Researcher: The target is an RND transporter from Roseateles, possibly just one domain of it: MDHAAHAPAASVPAAPAPWTLGELRKIDAAGGKITLKHEEIAHLDMPPMTMGFRLRSPSLLEGRKVGERVRFRVEMQSGGLVVTALELAP

The starting design is a 72-residue minibinder: PPSPEEIREEVRELAEQLFGSPDEDVSPEEVRRAIARLVLRRYRDDEPERAIRPVLRSALRRYGLDVAPPPQ

Predicted starting complex, target first:
Amino acid sequence: MDHAAHAPAASVPAAPAPWTLGELRKIDAAGGKITLKHEEIAHLDMPPMTMGFRLRSPSLLEGRKVGERVRFRVEMQSGGLVVTALELAP
Amino acid sequence: PPSPEEIREEVRELAEQLFGSPDEDVSPEEVRRAIARLVLRRYRDDEPERAIRPVLRSALRRYGLDVAPPPQ
Repeated sequence: MDHAAHAPAASVPAAPAPWTLGELRKIDAAGGKITLKHEEIAHLDMPPMTMGFRLRSPSLLEGRKVGERVRFRVEMQSGGLVVTALELAP
Repeated sequence: PPSPEEIREEVRELAEQLFGSPDEDVSPEEVRRAIARLVLRRYRDDEPERAIRPVLRSALRRYGLDVAPPPQ
């Protein structure tokens, strides 16, 4: 059940950010932004909270709707947080 | 090591992303803490937290995130 919590952090090569879980709270497609109620984002040392994120691409919103549980990848780029992947949670 | 201007620009961009988007689901205090964590973490290896904190505090004040904003 807690498979992700027990998965070892085996040596990961220069891979993208790890998956983070959350709930999609708001979609601002015109602004290219979403609001996520997210769980801890370990690679950013960020506790669970609700916060807005900019999308790398509007195509990430295809098939998504408010209220879905999702997993996402986020990177801190110069001056901002950008969601680079967004999928339904397993 | 980051210059004060680089830190201010980082704070500005994060604040515009985080502060200007959300409705009632996101609190200004949580946004402030998130920005502070991100900046301190990003530059922790380059500059002691003590040197960065005053610049960070000043930058956050411009957005009313570190201290109560003045009444309009």

What is the site like?

Modeller: It spans the target's T35, H43 to R54, and M76 to L81. Methionines and leucines offer greasy surface, strands offer backbone hydrogen bonds, and D45 and R54 carry opposite charges. The starting design has no reliable pose. All structures and outcomes here are a model's predictions, not measurements.

Researcher: What does E10D+S21V+E30T do?

Modeller: It ranks higher and becomes the working design. A pose emerges, with the binder's loop residue V21 against target T35, T50 and M51, where a branched hydrocarbon plausibly suits better than serine. D10, in helix 1, hydrogen-bonds to the backbone of target G79, while T30, in helix 2, grazes target P47. The three share the credit.

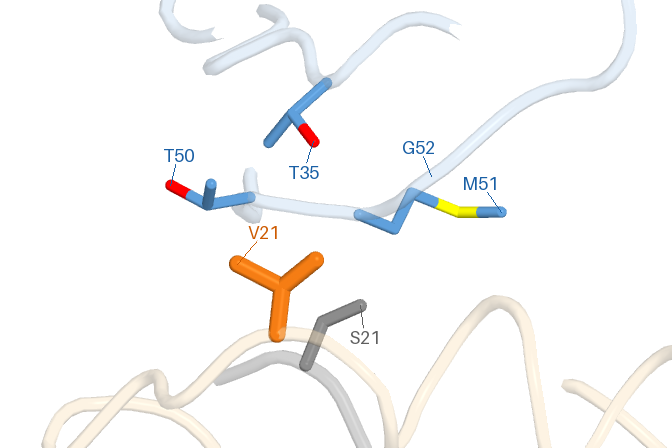
S21V by target T35, T50 and M51, with the old binder laid onto the new pose; old side chains are gray, new ones orange and target residues blue. Each close-up shows one of several predicted models, with close polar atoms joined by dashes; the description keeps to bonds found in a majority of the models.

Researcher: And V21H+L38G?

Modeller: That ranks far lower, with no dependable pose. Polar histidine replaces the valine on target T35, T50 and M51. In helix 2, glycine removes the leucine covering target L44, M76 and L81, and may loosen the helix too.

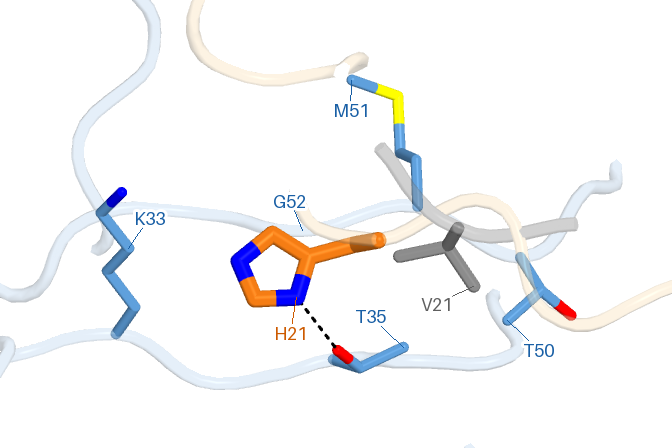
V21H near target T35, T50 and M51.

Researcher: What about A34P+R37K+L38M+R41H, all in helix 2?

Modeller: The design ranks far lower and its placement becomes uncertain. In the working design, R37 hydrogen-bonds to the backbone of target D45 and R41 salt-bridges its side chain; histidine, shorter and mostly neutral, is an unlikely substitute for R41. Proline may also kink the helix beside target M46, and methionine alters the packing at binder position 38.

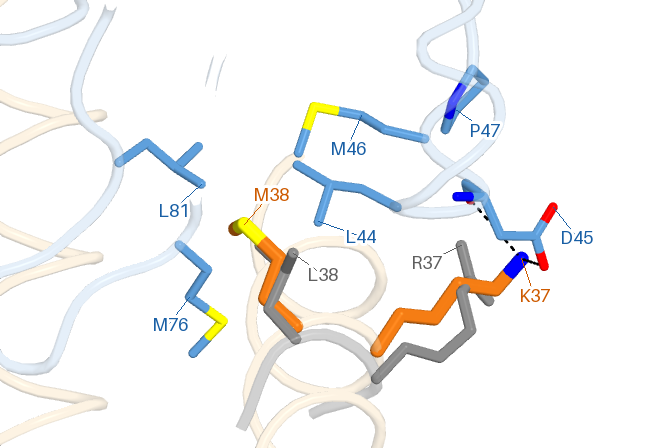
L38M and R37K beside target L44, D45, M46 and L81.

Researcher: In helix 1, how does D10R+E13P+Q17N+L18F fare?

Modeller: Far lower in rank, without a clear pose. The binder's Q17 normally hydrogen-bonds backbone to backbone with target G52 and also bonds to the backbone of target L81, which shorter asparagine may not reach. Proline threatens the helix and removes E13's salt bridge to target R54. With D10's charge reversed and L18 enlarged beside target M49 and M51, no single change can be blamed.

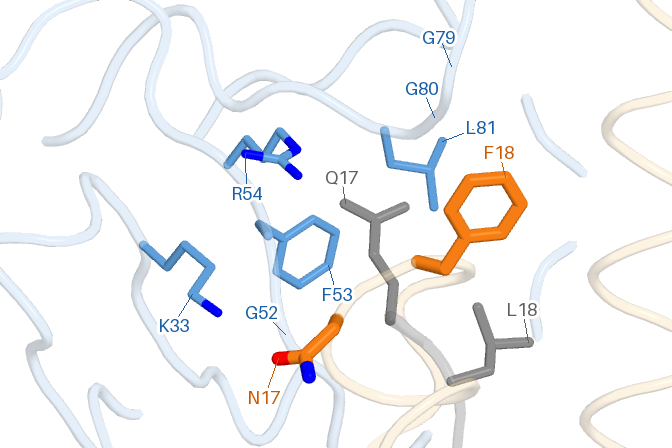
Q17N and L18F near target G52 and L81, with the variant laid onto the earlier pose.

Researcher: Then E13W+Q17N+L18H?

Modeller: This also ranks far lower, and no pose is trustworthy. Q17 is shortened again, bulky tryptophan may crowd target G79, and histidine brings polar atoms to where L18 meets target M49 and M51.

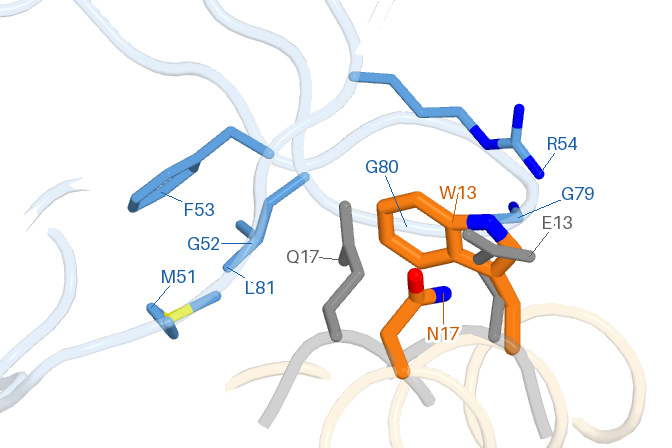
Q17N and E13W near target G52, R54 and G79, with the variant laid onto the earlier pose.

Researcher: What happens with L14V+R37E+R42V?

Modeller: The rank is far lower and the pose is lost. The binder's L14, in helix 1, nestles against target M76, G80 and L81, where valine may fall short. R37E puts a negative charge near target D45, and R42V shortens the helix 2 side chain lying along target M76, Q77 and S78.

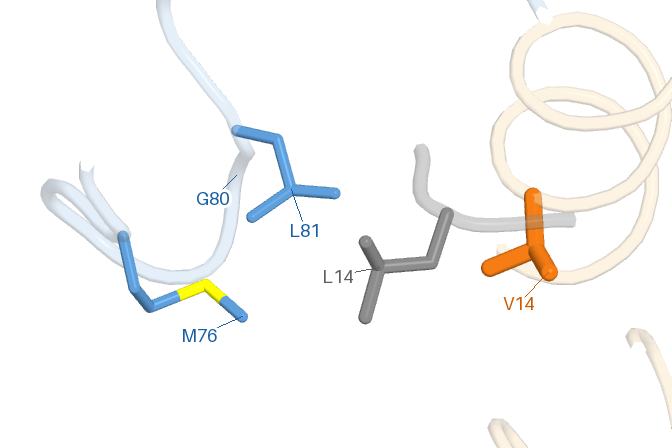
L14V with target M76, G80 and L81.

Researcher: How about E13G+R62E?

Modeller: The pair ranks far higher and is carried forward. G13 gives up the salt bridge to target R54 and only brushes target G79, so that bridge is dispensable. Binder V26 also loses its packing on target M49, and R42 on S78. Position 62, in helix 3, makes no lasting target contact either way. The contacts don't explain the gain.

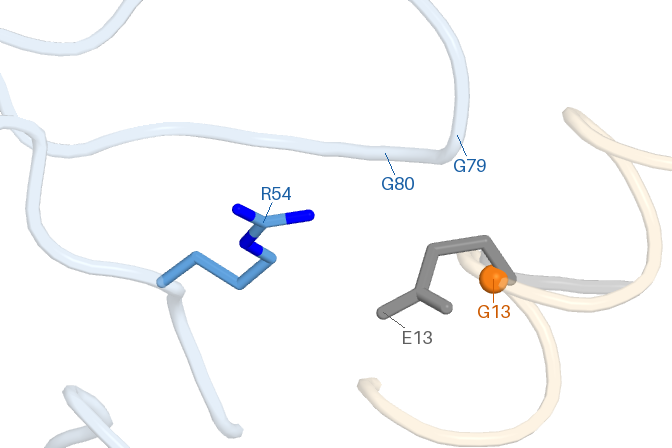
E13G beside target R54, G79 and G80.

Researcher: From there, D10T+L14W+Q17N+A34L?

Modeller: It ranks far lower, with no settled pose. Binder D10, L14 and Q17 all meet the target's M76 to L81 stretch, so one patch is altered in several places. Leucine also adds bulk where A34 just reaches target M46.

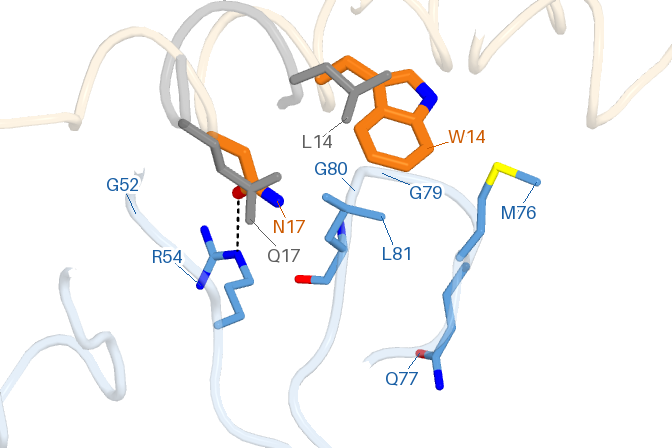
Q17N and L14W near target G52, M76, G80 and L81.

Researcher: And L14M+L38R?

Modeller: Far lower again in rank, and the pose dissolves. Both binder leucines touch target L81, with L38 also on target L44 and M46. Methionine stays hydrophobic, so arginine's charge in that greasy patch is the likelier culprit, though neither change appears alone.

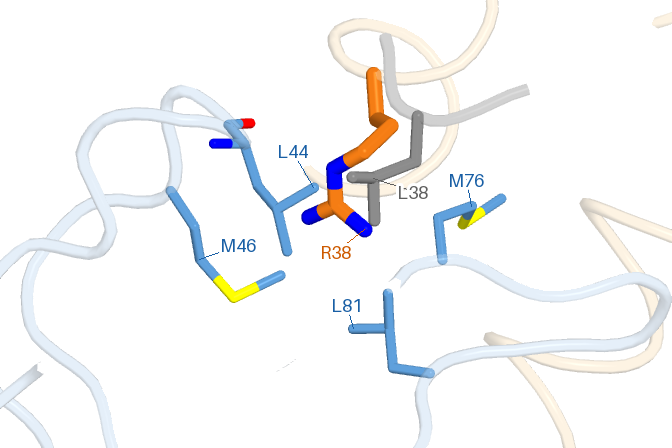
L38R among target L44, M46, M76 and L81.

Researcher: What does Q17R do by itself?

Modeller: That one change ranks far lower, leaving no reliable pose. The binder's glutamine fits against target G52, G80 and L81 while making its backbone hydrogen bonds. Longer, charged arginine probably cannot reproduce that fit. The failures containing Q17N are consistent with a need for glutamine's particular length and amide.

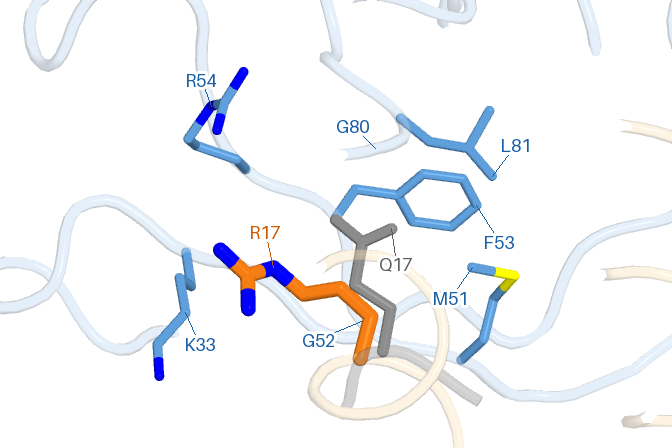
Q17R near target G52, R54, G80 and L81.

Researcher: What of D10Y+L14V+V26M?

Modeller: The result ranks far lower and cannot be placed with confidence. Tyrosine may be too large where D10 touches target M76 and bonds to the G79 backbone, and valine again shortens binder position 14. Loop residue V26 only skims target M49, so it has less contact to lose.

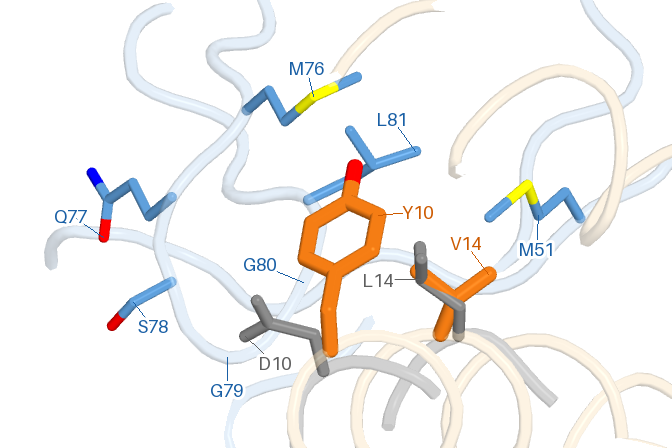
D10Y and L14V near target M76, G79, G80 and L81.

Researcher: And L14S+T30I+A34M+R37Y?

Modeller: This step ranks far lower, with its pose unresolved. Small, polar serine probably leaves target M76 and L81 poorly covered, and tyrosine removes R37's positive charge beside target D45. Binder positions 30 and 34 both grow where they had only glancing contact with target M49 and M46, respectively.

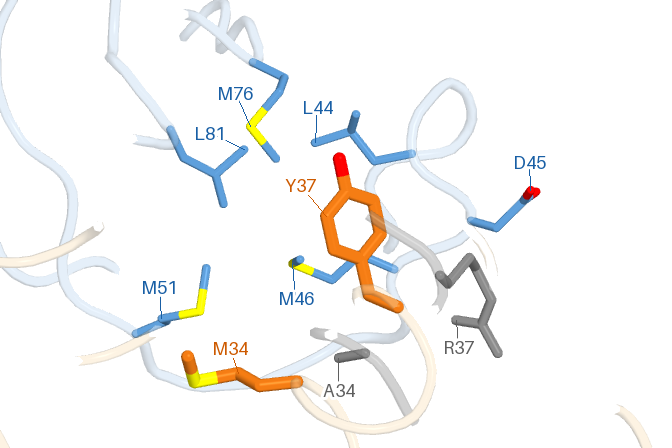
R37Y and A34M near target L44, D45 and M46.

Researcher: How does D10E+L14A+R37D+R42V come out?

Modeller: It ranks far lower, and no clear pose survives. Alanine strips most of L14's packing surface, and aspartate at binder position 37 could repel target D45. Valine replaces R42, which by now hydrogen-bonds to the backbone of target M76. D10E restores the starting residue, but its own effect is hidden among the others.

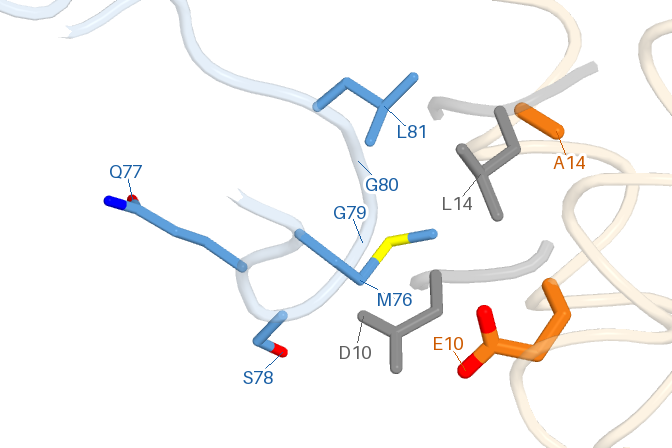
D10E and L14A along target M76 to L81.

Researcher: What about V21L+L38Y+R41Y?

Modeller: Together they rank far lower and lose the pose. Bulkier residues at binder positions 21 and 38 may not fit the surfaces around target M51 and L44, so hydrophobic character may not be enough. Tyrosine also replaces R41, which here bonds to the backbone of target H43.

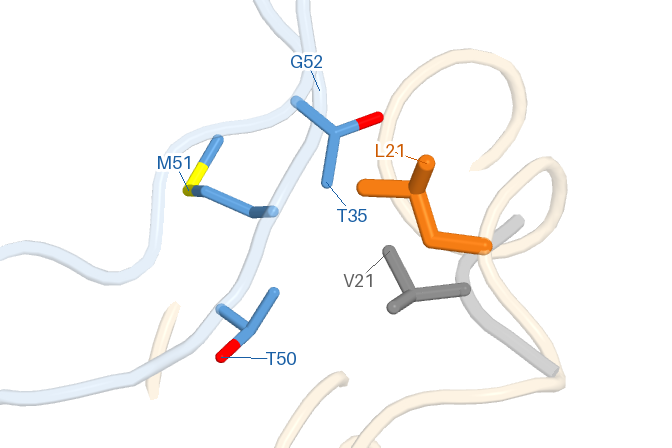
V21L beside target T35, T50 and M51.

Researcher: And L14Y+E24D?

Modeller: That ranks lower, although the pose holds. Y14 keeps leucine's contacts, adds target G79 and hydrogen-bonds to the backbone of target Q77. Binder D10 trades its packing on target M76 for a bond to S78, and V26 and L38 pick up target M49 and M76. In the loop, shorter D24 loses E24's contact with target T50. That loss or strain around the ring could be responsible; added contacts do not guarantee improvement.

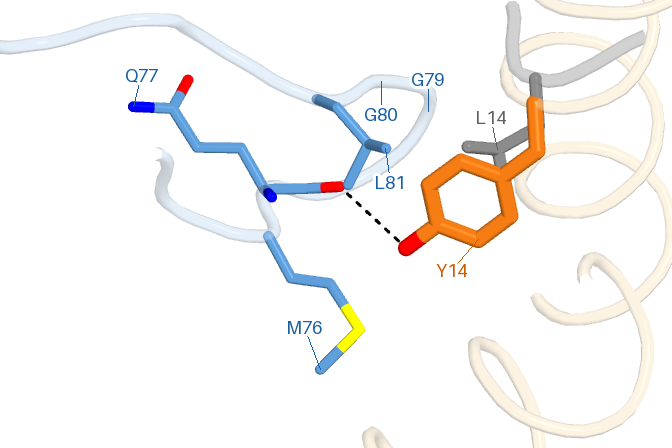
L14Y with target M76, Q77, G79, G80 and L81.

Researcher: What does R32V do in helix 2?

Modeller: It ranks higher, giving a new working design. Neither arginine nor valine holds a contact with the target. Elsewhere, binder D23 gains a hydrogen bond to the backbone of target T50, V26 returns to target M49, and R42 to S78. The effect seems indirect, perhaps through how the helix and neighbouring loop settle.

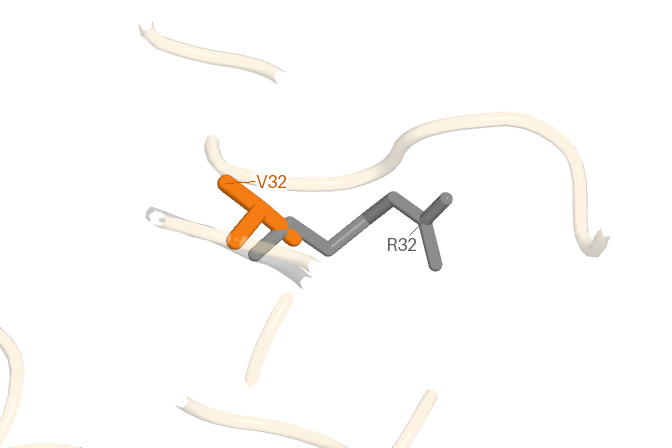
R32V, with no target residue close enough to be drawn.

Researcher: Then L18F+V31I+I52L+P69A?

Modeller: The combination ranks higher and is kept. F18 retains target M49 and M51 and adds M46; aromatic rings often pack well against methionines. The other changes, in helix 2, helix 3 and the tail, have no persistent target contact but may affect the fold, so F18 cannot take sole credit. Its presence in an earlier failure evidently did not rule it out.

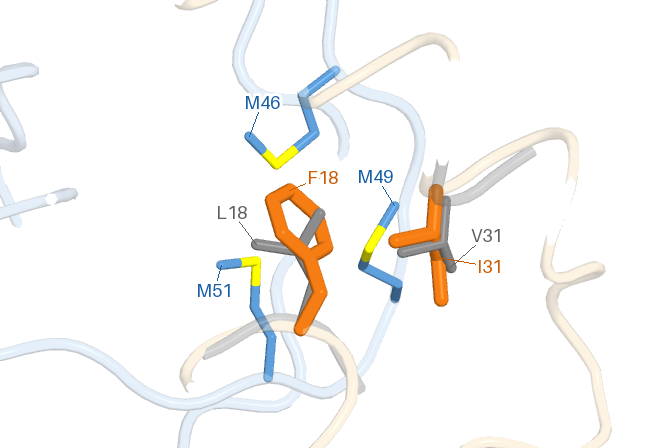
L18F and V31I with target M46, M49 and M51.

Researcher: And F18L+L38E+R41K?

Modeller: It ranks lower while staying in place. L18 still touches all three methionines, so reaching target M46 does not require a ring. K41 keeps the salt bridge to target D45 and bonds to the H43 backbone, and binder I31 picks up target M49. E38 keeps target L44 but loses L81, making charge on this hydrophobic patch a plausible cause.

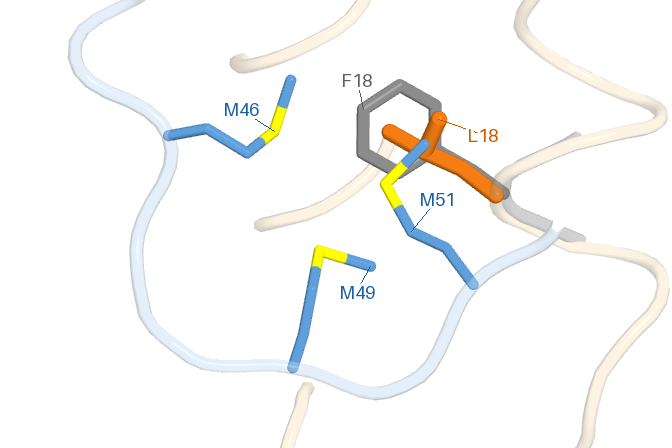
F18L against target M46, M49 and M51.

Researcher: What about E9R in helix 1?

Modeller: It ranks about level, and the working design stays. Binder E9 grazes target G79, and R9 grazes both S78 and G79. Such a peripheral position seems indifferent to the charge reversal.

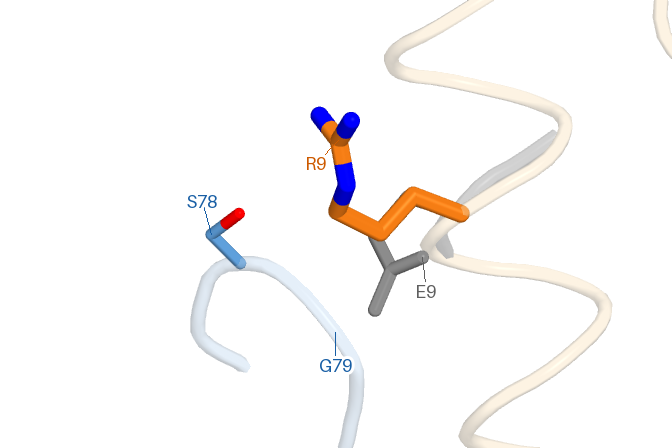
E9R near target S78 and G79.

Researcher: Which design comes out best overall?

Modeller: The one carrying E10D+E13G+L18F+S21V+E30T+V31I+R32V+I52L+R62E+P69A, which ranks far higher than the start and has a confidently predicted interface: PPSPEEIREDVRGLAEQFFGVPDEDVSPETIVRAIARLVLRRYRDDEPERALRPVLRSALREYGLDVAAPPQ

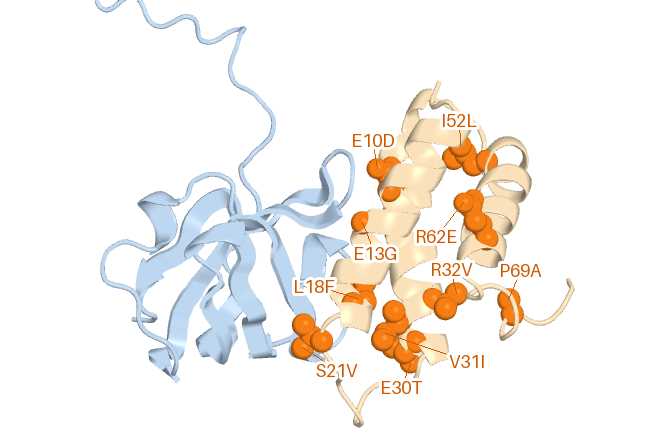
The final complex, with the target pale blue, the binder pale orange and side chains that differ from the start as orange spheres.

Researcher: So what does this target want from a binder?

Modeller: The predictions favor well-fitted hydrophobic side chains: binder L14 on target M76, G80 and L81; L38 on target L44 and L81; F18 on target M46, M49 and M51; and V21 on target T35, T50 and M51, with binder V26 alongside on M49.

Polar groups meet the target's backbone: binder Q17 at G52 and L81, D10 at G79, and D23 at T50. Binder R37 and R41 supply positive charge to target D45, while R42 lies along target M76 and Q77. A salt bridge to target R54 appears unnecessary, and changes away from the interface can help.

The predictions argue against arginine at binder position 17 and, less firmly because those changes come in groups, against shortening Q17, replacing L14, L38 or V21, placing acids near target D45, and putting proline within the contacting helices.